Researcher: The target is the small subunit of bacterial assimilatory nitrite reductase [NAD(P)H]: MSATVSTAALVKTRSVALGSLWQIPLGEGRVFTIGERSFAVFRARDGGVHATDPFCPHRQGPLADGLVGAGTVTCPFHGFRFDLRTGCAIGHDCPPIGTYRVSVDAYGDIHLHLE

The starting design is an 88-residue minibinder: SGFSLKQKKEIVKKMKEFVKENKKELLKAGVSEKELKEFLKEFEKKVFEGSADEGIAFAIQFFATSDSKELDRKMQELMNEFKELEKQ

How does it sit?

Modeller: Every structure and effect on binding here is a computed prediction, with nothing measured. The binder uses helices 3 and 4 and the loop between them. Its D72, M75 and Q76 surround target W22, while its I60, M79, F82, K83 and E86 meet target Y107. Target R43 forms a salt bridge with binder D72 and hydrogen bonds with the binder backbone at A64 and S66.

Researcher: What would you expect from D to Y at position 53 with D to L at position 72?

Modeller: Probably much weaker binding. Binder D53 only grazes target A106, whereas D72 pairs with target R43, which leucine cannot do. The variant has no reliable placement, and neither change can be blamed alone. The start remains the baseline.

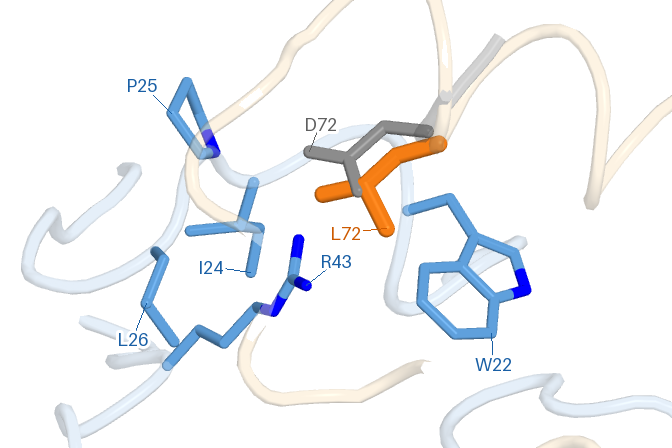
D to L at position 72, overlaid on the earlier pose, with the old side chain gray, the new one orange, and target residues including W22 and R43 blue. Throughout, dashed lines are the polar contacts of just the one model drawn; the description keeps to bonds found in a majority of the models.

Researcher: Would I to M at position 56 outcompete the baseline?

Modeller: Yes, it is predicted to. On helix 3, isoleucine scarcely reaches target A106 and Y107, while methionine rests against both, probably thanks to its longer, flexible chain. Binder I60 also gains contact with target A106, and binder Q76 a hydrogen bond to target S20. This becomes the baseline.

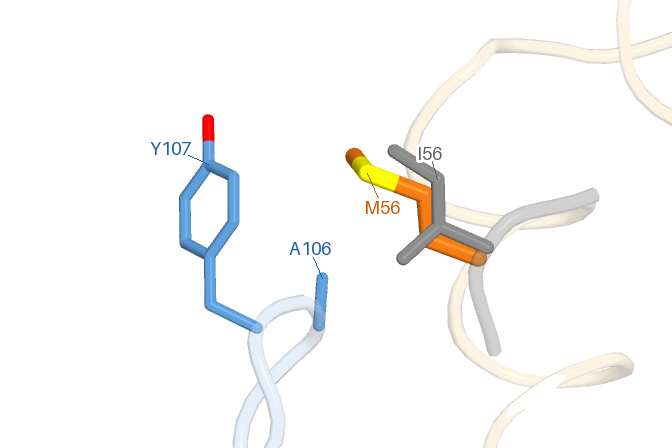
I to M at position 56, beside target A106 and Y107.

Researcher: True or false: D to A at position 72 with Q to Y at position 76 would boost affinity.

Modeller: False; predicted affinity falls sharply. Alanine cannot keep the salt bridge to target R43, and tyrosine puts a bulky ring where glutamine hydrogen-bonds to target S20. Either could matter, but no dependable pose emerges.

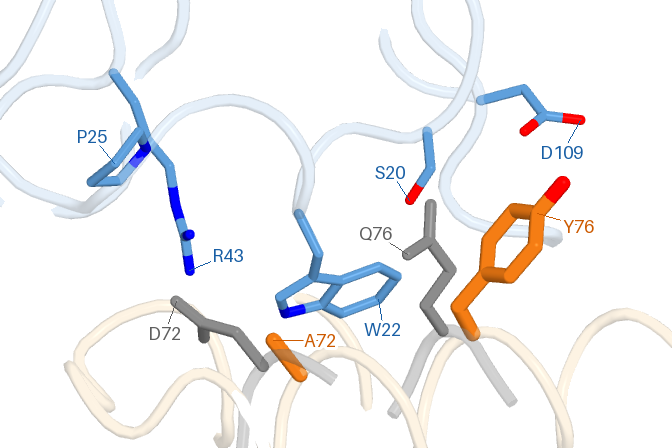
D to A at position 72 and Q to Y at position 76, near target S20, W22 and R43.

Researcher: Does D to E at position 53 hurt or help?

Modeller: It helps predicted binding. Both acids lie against target A106 from helix 3, so the contacts don't explain the gain. Binder E53 joins M56 in the baseline.

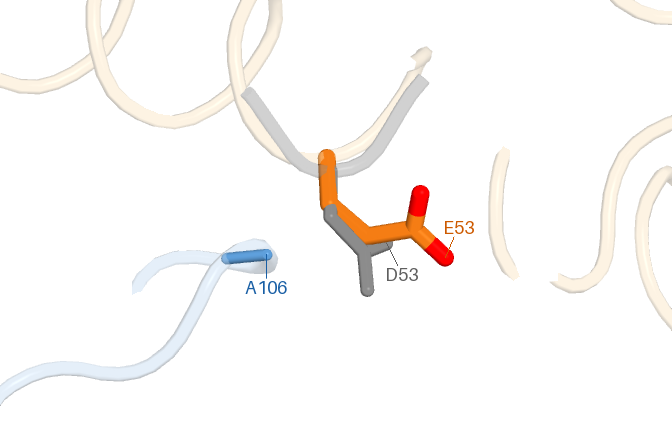
D to E at position 53, beside target A106.

Researcher: What should M to Y at position 56 do to binding?

Modeller: It is expected to weaken it. Tyrosine still meets target A106 and Y107, and binder M79 even gains target W22. Perhaps a rigid ring suits this loop less than an aliphatic chain does. M56 stays.

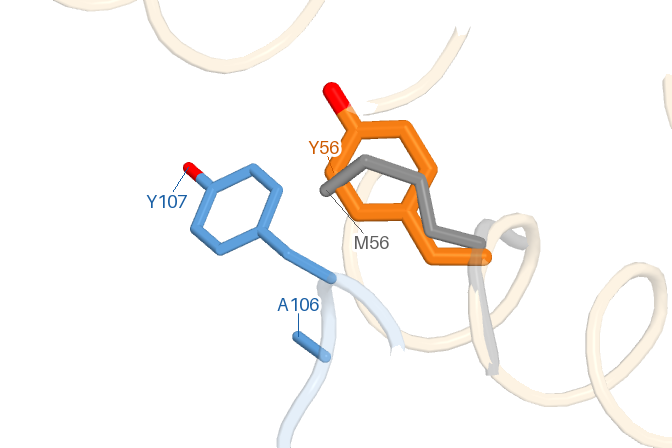
M to Y at position 56, beside target A106 and Y107.

Researcher: Would D to L at position 67 with M to V at position 75 beat the baseline?

Modeller: No, it is predicted to lose badly. Leucine removes the binder loop's charge partner for target R45, and valine shortens a helix 4 side chain that reaches target W22. The variant cannot be placed with confidence, and the two effects cannot be separated.

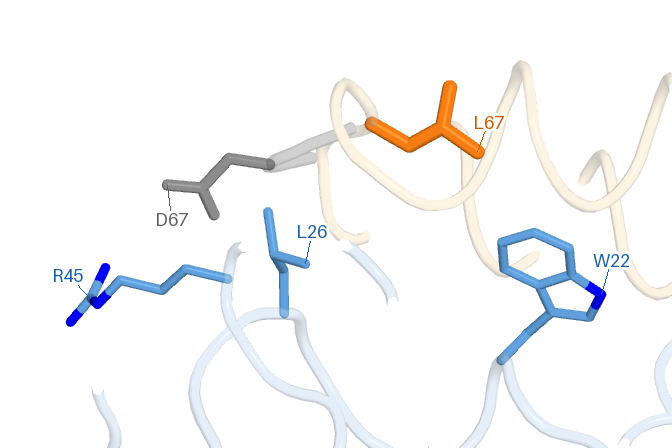
D to L at position 67, near target L26 and R45.

Researcher: True or false: I to L at position 60 would raise affinity.

Modeller: False; modelled affinity drops steeply. From helix 3, isoleucine touches target W22, A106, Y107 and G108, and leucine keeps all but Y107. That loss alone may explain little. I suspect shape, since leucine branches farther from the backbone.

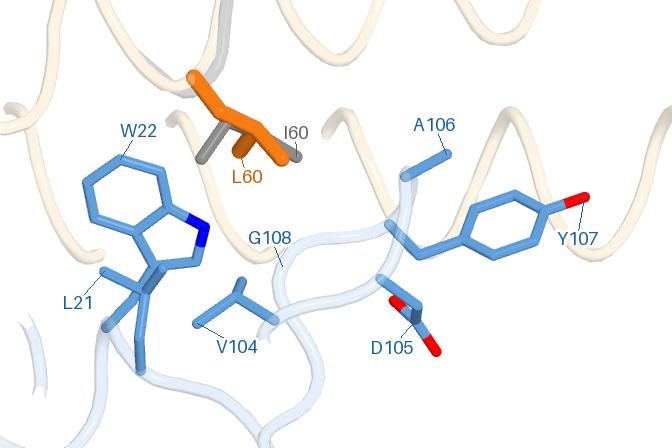
I to L at position 60, among target W22, A106, Y107 and G108.

Researcher: Say whether Q to F at position 76 hurts or helps.

Modeller: It hurts predicted binding greatly. The ring still lies against target S20 and W22 but lacks glutamine's hydrogen-bonding amide. Elsewhere, binder I60, S66 and D67 lose their respective links to target Y107, R43 and R45, suggesting that the bulk shifts the binder.

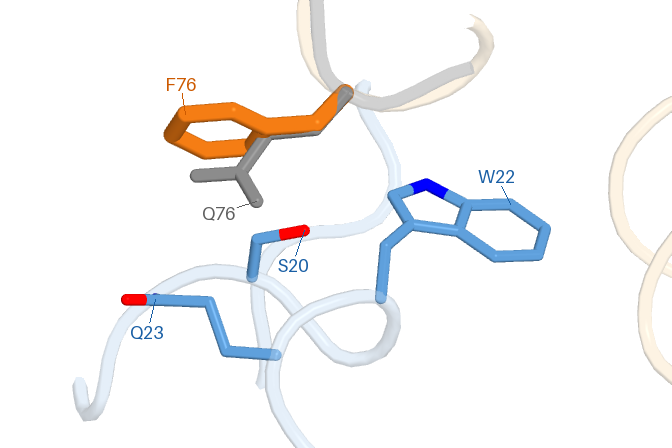
Q to F at position 76, beside target S20, W22 and Q23.

Researcher: What do you expect from I to V at position 60 with S to F at position 66?

Modeller: Much stronger binding is predicted. Valine, smaller but still beta-branched, keeps target W22 and G108 while giving up A106 and Y107. Binder F66 retains serine's backbone hydrogen bond to target R43. Target W22 gains a hydrogen bond from the backbone of binder F63 and contact with binder M79, so the binder may seat more snugly. Neither change earns the credit alone, and both enter the baseline.

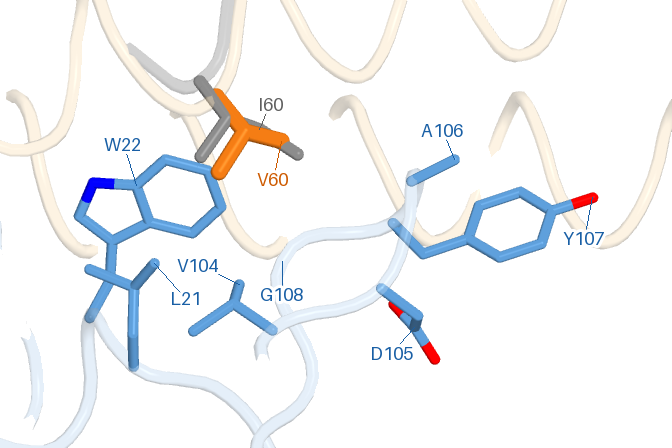
I to V at position 60, among target W22, A106, Y107 and G108.

Researcher: Would D to W at position 72 outcompete that baseline?

Modeller: No, it is expected to lose by a wide margin. Tryptophan touches target W22, P25, L26 and R43 but forfeits the salt bridge. Target W22 also loses its contact with binder V60 and its hydrogen bond with binder F63. Broader contact apparently cannot replace a small acid beside the arginine.

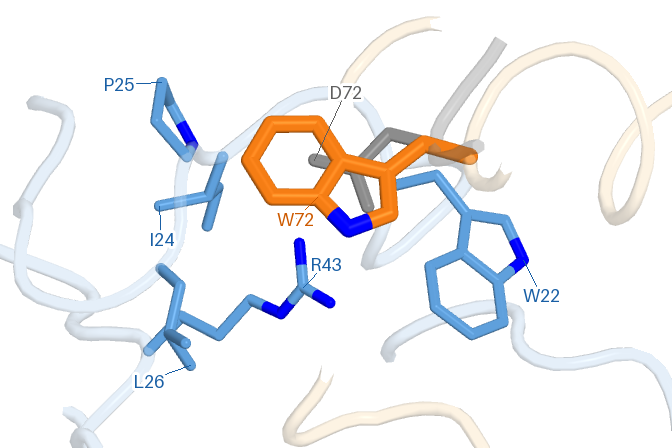
D to W at position 72, near target W22, P25, L26 and R43.

Researcher: True or false: V to L at position 60 with E to I at position 86 would boost affinity.

Modeller: False; computed affinity goes down. Leucine adds target L21 and V104, but the F63 hydrogen bond and M79 contact from the binder to target W22 disappear. Isoleucine only brushes target Y107, where glutamate makes a hydrogen bond. Leucine's earlier showing makes it a suspect, though either change could contribute.

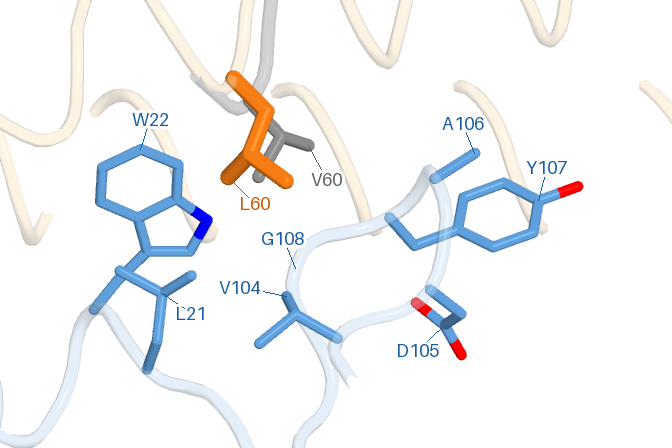
V to L at position 60, among target L21, W22, V104 and G108.

Researcher: Does T to Y at position 65 with M to I at position 79 help or hurt?

Modeller: It hurts severely in the prediction. In the baseline, binder T65 rests on target D46, and binder M79 spans target W22 and Y107. Tyrosine might crowd the loop, or isoleucine fall short, but without a trustworthy pose both are guesses.

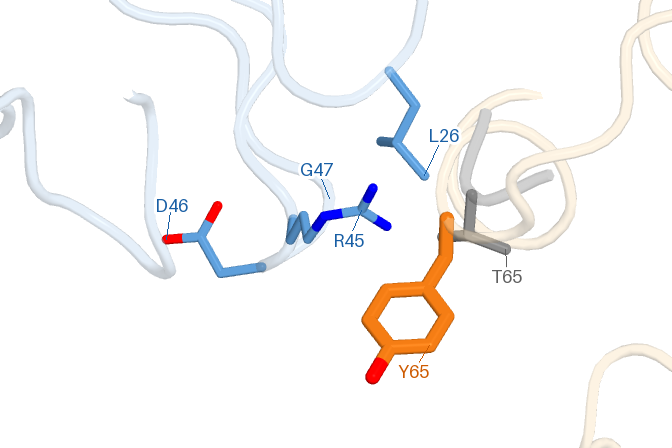
T to Y at position 65, near target R45, D46 and G47.

Researcher: What would D to N at position 67 do, if anything?

Modeller: Probably nothing; predicted binding is about level. The neutral amide loses the salt bridge to target R45 and most contact with target L26, so these seem dispensable. The baseline keeps D67.

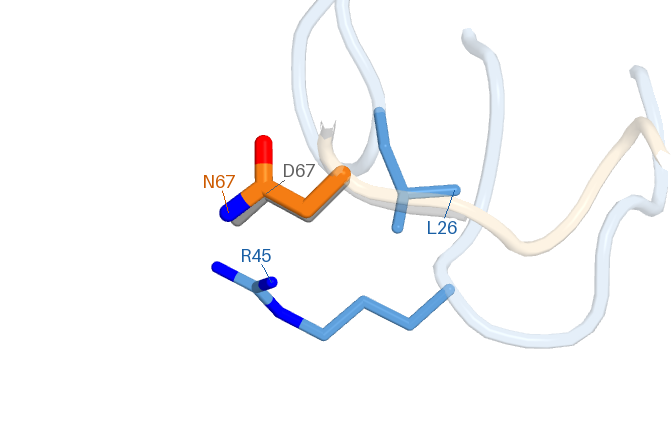
D to N at position 67, beside target L26 and R45.

Researcher: Would M to K at position 75 win against the baseline?

Modeller: No, it is predicted to fall far behind. Lysine still touches target W22 but brings a positive charge near target R43, which likely repels it. Despite new hydrogen bonds elsewhere, binder V60 leaves target W22, and binder F63 loses its hydrogen bond there.

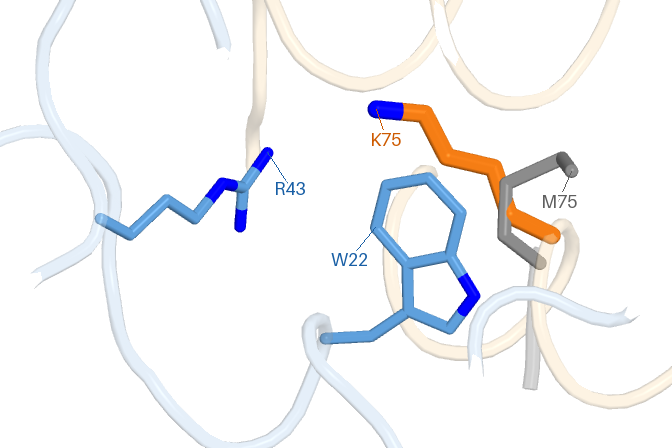
M to K at position 75, beside target W22 and R43.

Researcher: True or false: T to M at position 65 with F to Y at position 82 would increase affinity.

Modeller: False; expected affinity stays about the same. Methionine skims target D46 and its neighbours, where threonine sits against D46. Either ring at binder position 82 meets target Y107. The pair is tolerated but not kept.

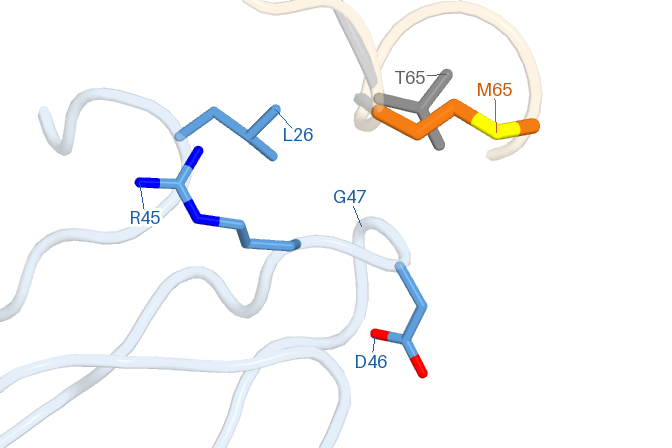
T to M at position 65, near target L26, R45, D46 and G47.

Researcher: Say whether M to L at position 56 helps or hurts.

Modeller: Neither, as modelled. Leucine covers target A106 and Y107 as methionine does, though binder E53 slips off A106. Either aliphatic chain seems adequate, and M56 stays.

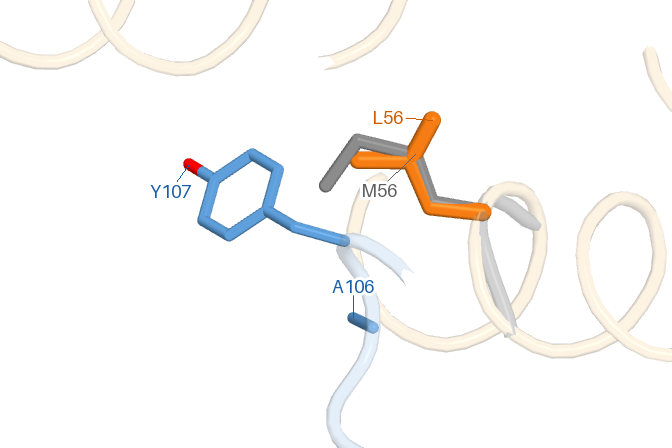
M to L at position 56, beside target A106 and Y107.

Researcher: How would you expect F to I at position 63 to affect binding?

Modeller: It would probably weaken it greatly. Isoleucine still touches target W22 from helix 3, but the backbone hydrogen bond is gone. Binder A64, Q76 and M79 also lose target G47, S20 and W22, respectively. The ring may hold the backbone in position for that bond.

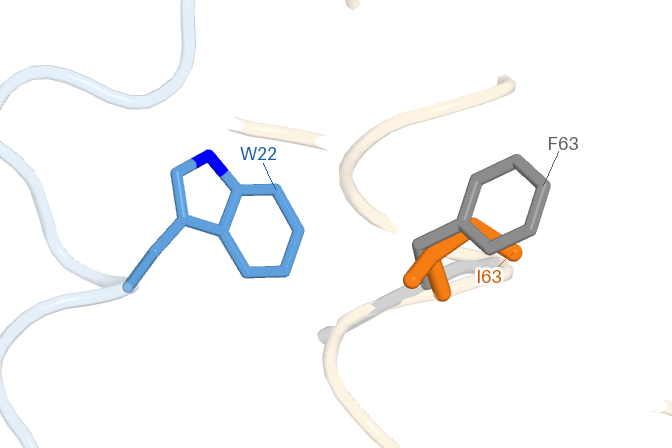
F to I at position 63, beside target W22.

Researcher: Which design comes out best overall?

Modeller: The one combining D to E at position 53, I to M at position 56, I to V at position 60 and S to F at position 66. It has a confidently modelled interface and is predicted to bind far better than the start: SGFSLKQKKEIVKKMKEFVKENKKELLKAGVSEKELKEFLKEFEKKVFEGSAEEGMAFAVQFFATFDSKELDRKMQELMNEFKELEKQ

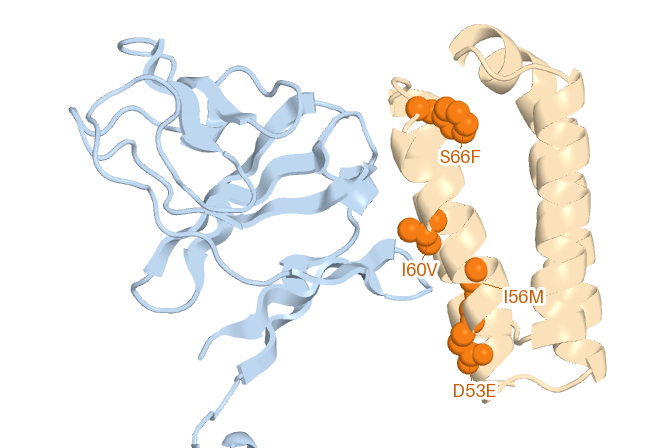
The final complex, with the target pale blue, the binder pale orange and side chains that differ from the start as orange spheres.

Researcher: What does this target want from a binder?

Modeller: The predictions favor close packing around target W22 and Y107, with an acid and backbone hydrogen bonds for target R43. On binder helix 3, that means glutamate at 53, methionine or leucine at 56, a beta-branched residue at 60 and phenylalanine at 63. Valine at 60 does best, though it is seen only alongside phenylalanine at loop position 66. On helix 4, they favor aspartate at 72, uncharged methionine at 75 and polar glutamine at 76, with M79 spanning both target rings. The charge at binder position 67 looks optional. They disfavor leucine at 60, isoleucine at 63, a positive charge at 75, and bulky rings at 56, 72 or 76.